# Nanobody substitutions against a DUF3047 protein

The target is a DUF3047 domain-containing protein from Gammaproteobacteria.

Target sequence: MLRWIIFLYSVAVCVNVQAATNVTLLSDNGIESWASKVFSGESIYSVEDYKGRLALKALSHHSASGLVLEKQIDLIATPYLNWSWLVEQTLSQLDEQSKAGDDFVARVYVVIDGGFMVWNTKSLNYVWSSNQDKGLVWNNAFAGSSVKMMSVRGQQSQQGLWYEEKRNVYQDLIETFGDKGSQKANRKAYQYIDMIAIMTDTDNSGKDAETYYGDIIFTEK

Starting nanobody, numbered sequentially along the chain: QVQLVESGGGLVQAGGSLRLSCAASGSIDDFLVIGWYRQAPGKQRELVAAIVLEIKDIYADSVKGRFTISRGNAKNTVYLQMNSLSVEDTAVYYCAAREPNDNDDPTDDEVDFYWGQGTQVTVSS

Structure prediction before any mutation:
């Protein structure tokens, strides 16, 4: 009576699930937890399907308002900001680096709070530029070096098409606000953001904009 | 030379209201940040409220819903409306401000900012 003893080796397949934080959760009405920030008149934000994806529609009619989420994100854990956007209109003939021309059909921005020293508060704005090339960085016309503007799409980008964006926010903060001289110093300065926001604004130009934003997601890679 | 001038402090009954103002004098054209701090006897100075231009408005948790910071028609003026005052709001209130600059030197942490002389707020029970 020969019994074959079969040793079953259990191979645990470790599935590497990368950390991800979807901060909009458009399919689950997550954007409803975002607060309105009004600068001048109210833009209209609503969720709908548009050209093959669920999106947040932003309508601006001589207005400037955004949606903000106060949420701390650890940029050492999830440094990559992923989003998509589609712009139906651009704002021609604006000097976007001037106060008078500071209107953008789309932007996503992040904020580092200054805490007690509120004057150390800073923001990086990823903008769709109607009048400039992509890949430019400049100081905001109103806030100076405390607010850095970066054109991630430019005047050659096509209206009515979805664009996918992926930015290493930690690295972009170092490059735009400055390398503090060590990894430890840079982590102290830039490891955490405290707010994420979107805005579509036309209040200086007196024009209209129609913009669509996909989900906003922070990822490890 | 720039000076911040606070006004509107005084004595008020608990549950009452005061409106503080802060105005810059001198050659400042605009402010990136303008805000209010307070210091009660024997305590450290604490943030009350601030306007951070193009970014956000800030309130301490202890004053949310009771205090409102606002900017005047003149860009160098800010107001603090204080409602529902309690004895715990008794302090010297200081205005603080920073103007925008284009200093892109990443090693330069020095920022030109200004403090007012302070205005006393006393809340009686």

All structures and binding effects here come from computation, not measurement.

## The CDR2 and CDR3 loops

Round 1. Is the E54D, D57Q variant predicted to be a better binder than the start?

Prediction: No, far worse, so the start remains the working design. In its CDR2, E54 rests on target F142 and A143, near the like charge of target D102, while D57 forms a salt bridge with target K37. The variant cannot be placed reliably, so its contacts are unknown. Glutamine cannot make that salt bridge, which may matter, but either substitution could be responsible.

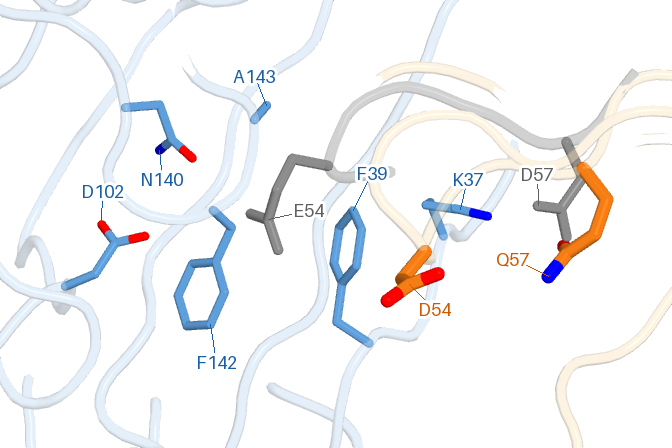
E54D and D57Q laid onto the earlier pose near target K37, D102, F142 and A143, with old side chains gray, new ones orange and target residues blue. Dashes in these pictures mark polar contacts in a single prediction; some don't hold up in repeat predictions, and the text doesn't count them.

Round 2. What is the expected binding outcome of D104P?

Prediction: Probably improved binding, and D104P enters the working design. This CDR3 position trades a hydrogen bond to target N139 and a salt bridge with target K148 for packing against target S145. The binder's framework also loses contact with target F116 and V118. A gain despite these losses suggests that aspartate's polar contacts do not repay the cost of drawing its charge out of water.

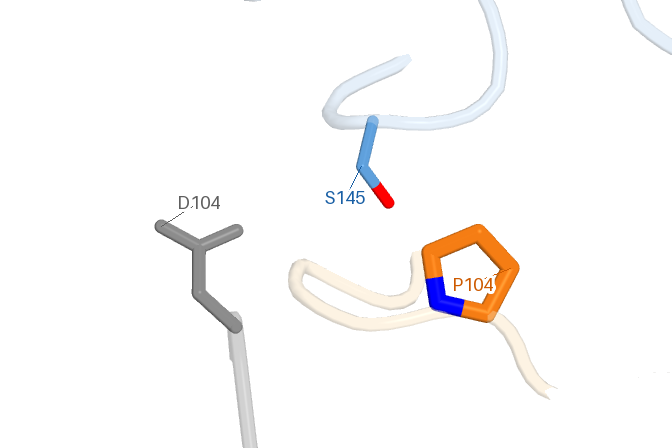
D104P beside target S145, with the old binder laid onto the new pose.

Round 3. Is the I55H, P106M variant modelled as a stronger binder?

Prediction: No, a much weaker one, and neither substitution is kept. In CDR2, I55 nestles among target V111, T121, K122, S123, S146 and V147. Histidine retains V111 and T121, adding target M195 and a backbone hydrogen bond to target K37. In CDR3, P106 bonds through its backbone to target N120, whereas methionine finds no lasting partner. The binder shifts, and its K56 loses a salt bridge with target D113. A polar ring may fit poorly at 55, though the lost proline could also contribute.

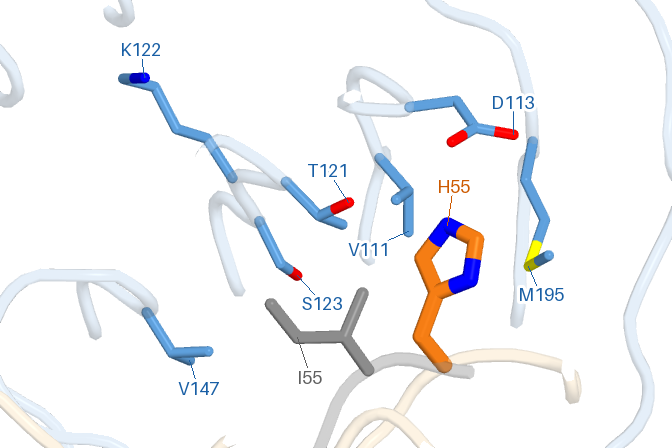
I55H among target V111, T121, K122, V147 and M195.

Round 4. Would I58S with N101T be expected to improve or spoil binding?

Prediction: The pair tends to improve it, and both are carried forward. In CDR2, serine only grazes target V118, against which isoleucine packs. In CDR3, threonine keeps the backbone hydrogen bond to target S145 and adds one between the two backbones. Nearby, binder P100 gains packing with target A143, and binder D102 and N103 gain hydrogen bonds to target N139 and S145, respectively. Branched threonine may steady the loop, but its effect is not isolated.

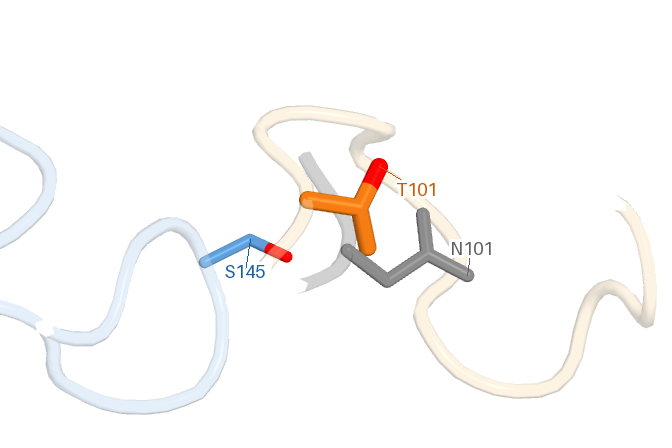
N101T beside target S145.

## Around target F142, A143 and T121

Round 5. Is the E54P variant predicted to be the better binder here?

Prediction: No, worse, so E54 stays. Proline removes the negative charge near target D102 and still touches target A143, but both it and binder L53 lose target F142. Binder I55 also leaves target K122, while binder V52 gains target V118. Proline's rigid backbone may distort CDR2 enough to outweigh any relief from repulsion.

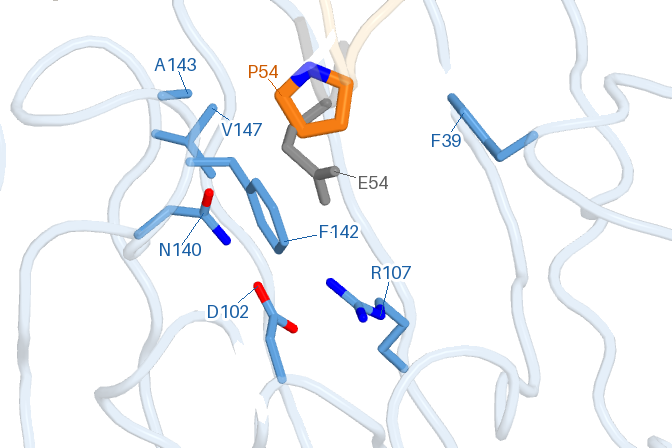
E54P near target D102, F142 and A143.

Round 6. What is the expected binding outcome of E54T with R98S?

Prediction: Probably unchanged binding, and the working design stands. Threonine removes the charge at 54 and keeps target F142, though not A143. In CDR3, R98 lies against target W119, which the short serine hardly reaches. Elsewhere, framework Y37 regains target F116, while binder I55 loses target K122 and binder D102 loses target N139. Gains and losses may cancel, or both substitutions may matter little.

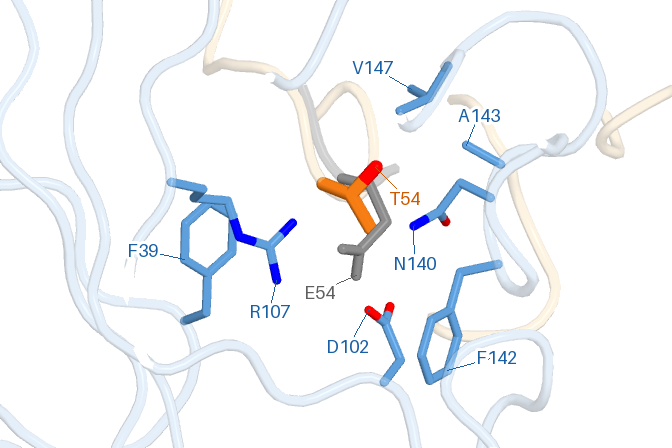
E54T near target D102, F142 and A143.

Round 7. Is the D29G, V52W variant computed to bind more strongly?

Prediction: No, far more weakly, and both are dropped. In CDR1, D29 leans on target F142, while glycine instead makes a backbone hydrogen bond to target K99. In CDR2, V52 just brushes target V118 and T121, whereas tryptophan presses on both and reaches target S123 and V147. The binder moves, pulling its L32 off target A143 and S146 and its V33 off target V118. The bulky ring may force this movement, though glycine's flexibility could share the blame.

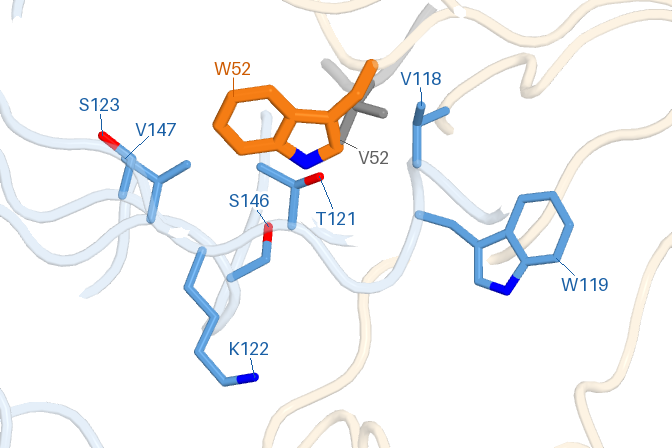
V52W among target V118, T121, S123 and V147.

Round 8. Are L32G and K56L together predicted to improve or spoil binding?

Prediction: They tend to spoil it, so neither is adopted. In CDR1, glycine has no side chain to replace leucine's contacts with target A143 and S146. In CDR2, leucine at 56 touches target D113 and M195 but cannot form lysine's salt bridge with D113. Binder L53 and E54 also lose target F142. Lost packing and lost charge pairing are both plausible causes.

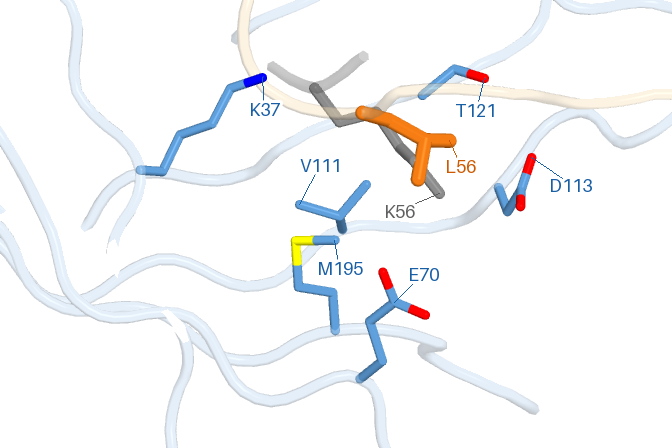
K56L near target E70, D113, T121 and M195.

Round 9. Is the E54Q, D108E variant predicted to be the better binder?

Prediction: Yes, better, and both join the working design. Glutamine, similar to glutamate in size but neutral, removes the like charge near target D102 and lies against target F39 instead of F142 and A143. Binder V52 settles onto target V118 and T121, L53 moves from target F142 to T121, and L32 loosens from target A143 and S146. Neither acid at CDR3 position 108 has a stable target contact in this comparison. The contacts therefore point toward E54Q, without establishing it as the cause.

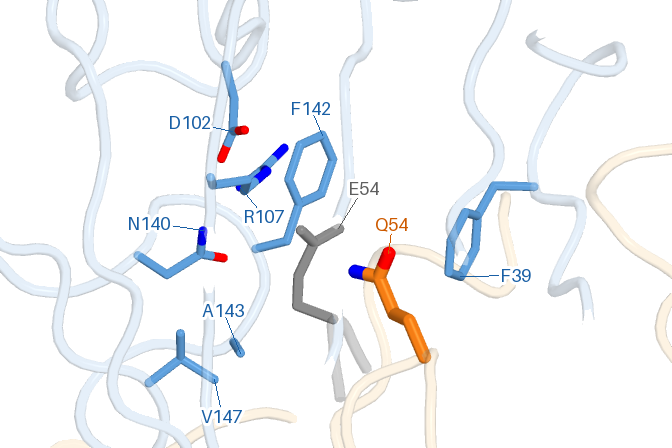
E54Q near target F39, D102, F142 and A143.

## CDR3 against target W119 and S145

Round 10. What is the expected binding outcome of R98L?

Prediction: Probably improved binding, and R98L is kept. Both side chains sit against target W119, and binder P106 now gains a backbone hydrogen bond to that residue. Leucine plausibly covers the tryptophan ring without the cost of partly burying a charge. Serine, tried alongside E54T with no net gain, also removes the charge but offers little surface.

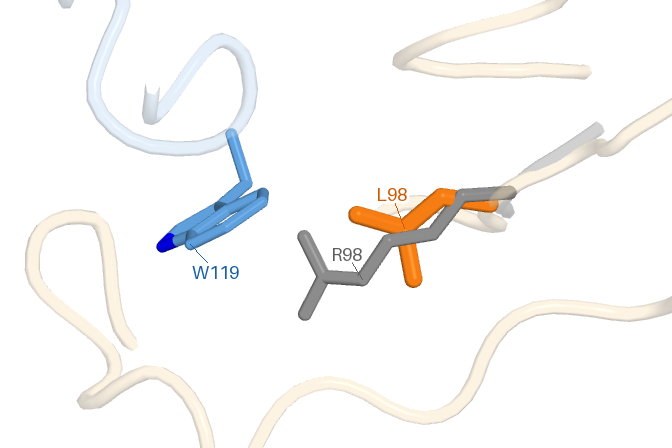
R98L beside target W119.

Round 11. Is the nanobody's D102E variant predicted to be a stronger binder?

Prediction: No, it binds about as well, so the binder retains D102. Aspartate only skims target S145. With glutamate, this position makes a backbone hydrogen bond to S145, but binder N103 loses its own, which looks like an even exchange.

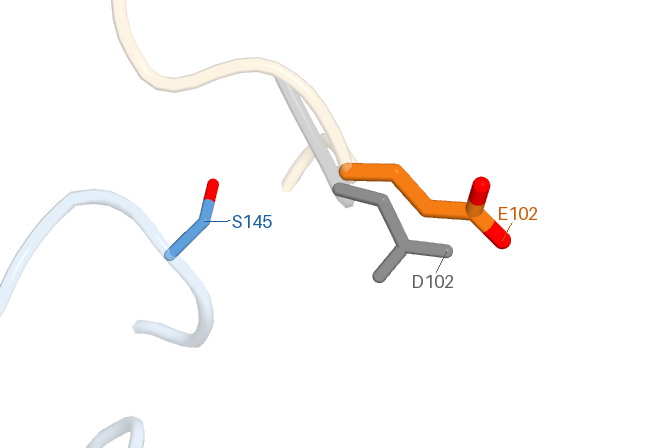
Binder substitution D102E beside target S145.

Round 12. Should we expect L32F with P104Q to improve or spoil binding?

Prediction: The pair tends to spoil it and is set aside. Phenylalanine at 32 firms up leucine's faint contacts with target W119 and S146. Glutamine at 104 keeps proline's packing with target S145 and F177, adding hydrogen bonds to target K122 and the F177 backbone. However, binder D29 loses target F142, and binder N103 and P106 lose their backbone bonds to target S145 and W119. The local gains may come at the expense of the surrounding loops, through either substitution.

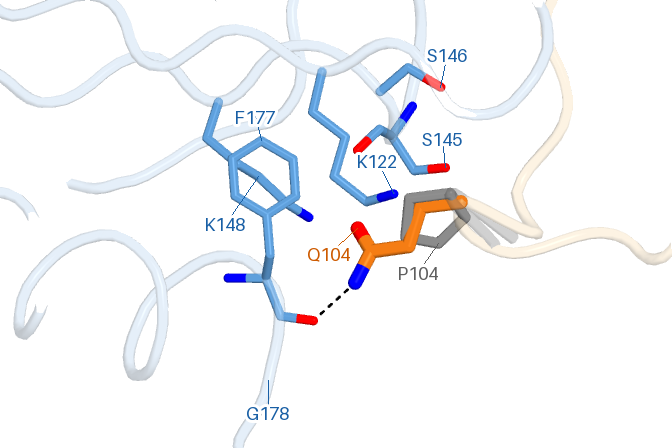
P104Q near target K122, S145 and F177.

## The target's strands and neighbouring residues

Round 13. Is the I55Y variant predicted to be the better binder here?

Prediction: No, worse, and I55 remains. By now this isoleucine sits among target K37, F39, V68, Y109 and M195, all on strands. Tyrosine adds target V111 and hydrogen bonds to target K37 and S123, but gives up V68 and M195. Binder K56 loses a salt bridge with target E70, and binder L98 loses target W119. Together with the histidine variant, this suggests that a compact aliphatic side chain fits better than a polar ring.

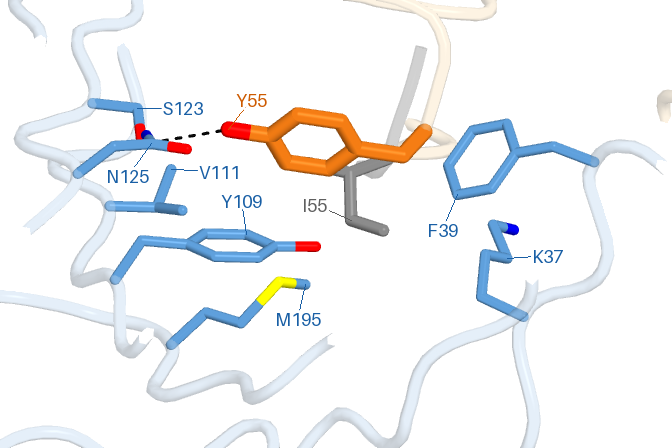
I55Y among target K37, F39, Y109, S123 and M195.

Round 14. What is the expected binding outcome of V52N?

Prediction: Probably diminished binding, so V52 stays. Asparagine keeps target T121 but replaces valine's packing against target V118 with a hydrogen bond to its backbone. Binder L53 loses target T121 and K122, and D29 loses target F142, although binder L32 and Q54 gain contacts. The new bond probably fails to compensate for placing a polar amide beside a nonpolar surface.

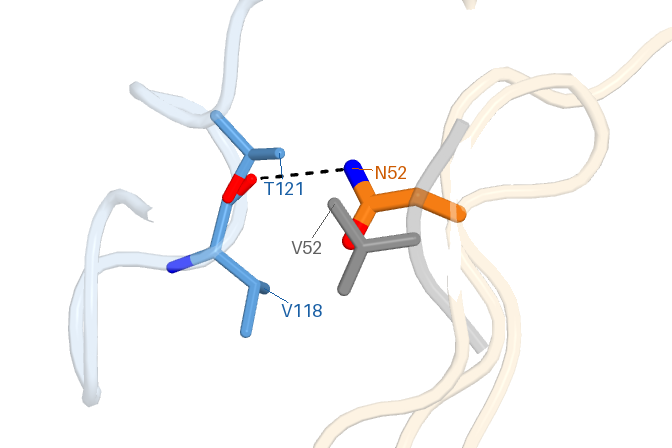
V52N beside target V118 and T121.

Round 15. Is the P104S variant modelled as a stronger binder?

Prediction: No, it binds about as well, and P104 is retained. Serine preserves the packing with target S145 and F177 and adds backbone hydrogen bonds to target K122 and S145. Since serine can stand in for proline, the gain in round 2 may owe more to removing aspartate than to stiffening the loop.

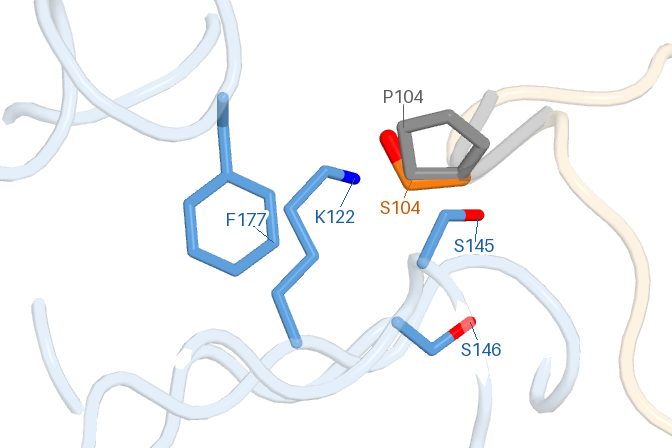
P104S near target K122, S145 and F177.

Round 16. Is L53A expected to improve or spoil binding?

Prediction: It seems to do neither, and the working design keeps L53. Leucine rests on target T121, K122 and V147, while alanine scarcely reaches target A143 and V147. Binder L32 gains packing with target S146, but the contacts do not fully explain why the loss is tolerated.

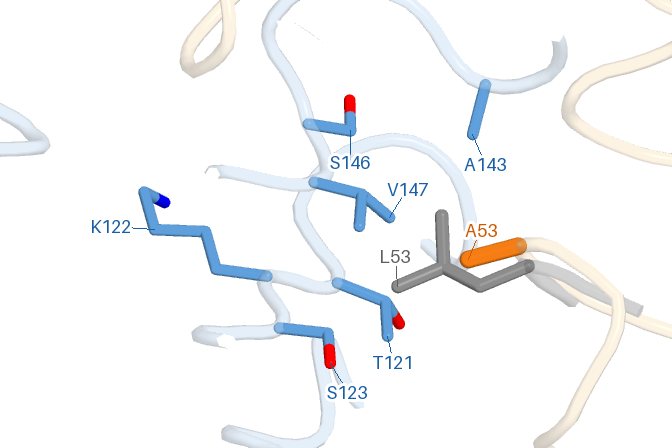
L53A near target T121, K122, A143 and V147.

## The whole interface

The best design overall is the working design from round 10, carrying E54Q, I58S, R98L, N101T, D104P and D108E. It is predicted to bind far better than the start, and its interface is modelled with confidence.

Final sequence: QVQLVESGGGLVQAGGSLRLSCAASGSIDDFLVIGWYRQAPGKQRELVAAIVLQIKDSYADSVKGRFTISRGNAKNTVYLQMNSLSVEDTAVYYCAALEPTDNPDPTEDEVDFYWGQGTQVTVSS

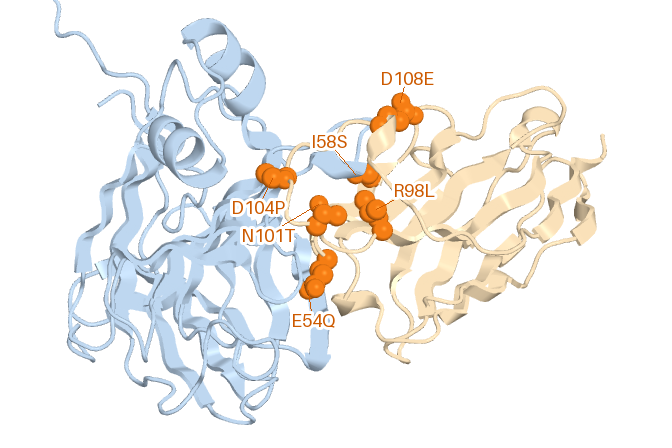
The final complex, with the target pale blue, the binder pale orange and side chains that differ from the start as orange spheres.

In CDR2, the predictions favor compact hydrophobic side chains at two positions: V52 against target V118 and T121, and I55 against the strand surface around target F39, V68, Y109 and M195. Position 53 tolerates alanine. Neutral glutamine at 54 appears suitable, as do the complementary charges of K56, paired with target E70 and D113, and D57, paired with target K37, though support for these three comes from double substitutions.

In CDR3, they favor a mostly nonpolar cover for target W119, with leucine at 98 joined by binder P106, V111 and F113. The backbones of binder T101 and N103 hold target S145, and a small uncharged residue, proline or serine, suits position 104. Binder D105 pairs with target K122 and K180, and D30 in CDR1 pairs with target K99, although neither position is varied.

The predictions disfavor asparagine at 52, proline at 54 and tyrosine at 55. Double substitutions also caution against tryptophan at 52, histidine at 55 and removing the charges at 56 or 57. Across these variants, an added hydrogen bond brings little predicted benefit when it displaces the nonpolar packing around it.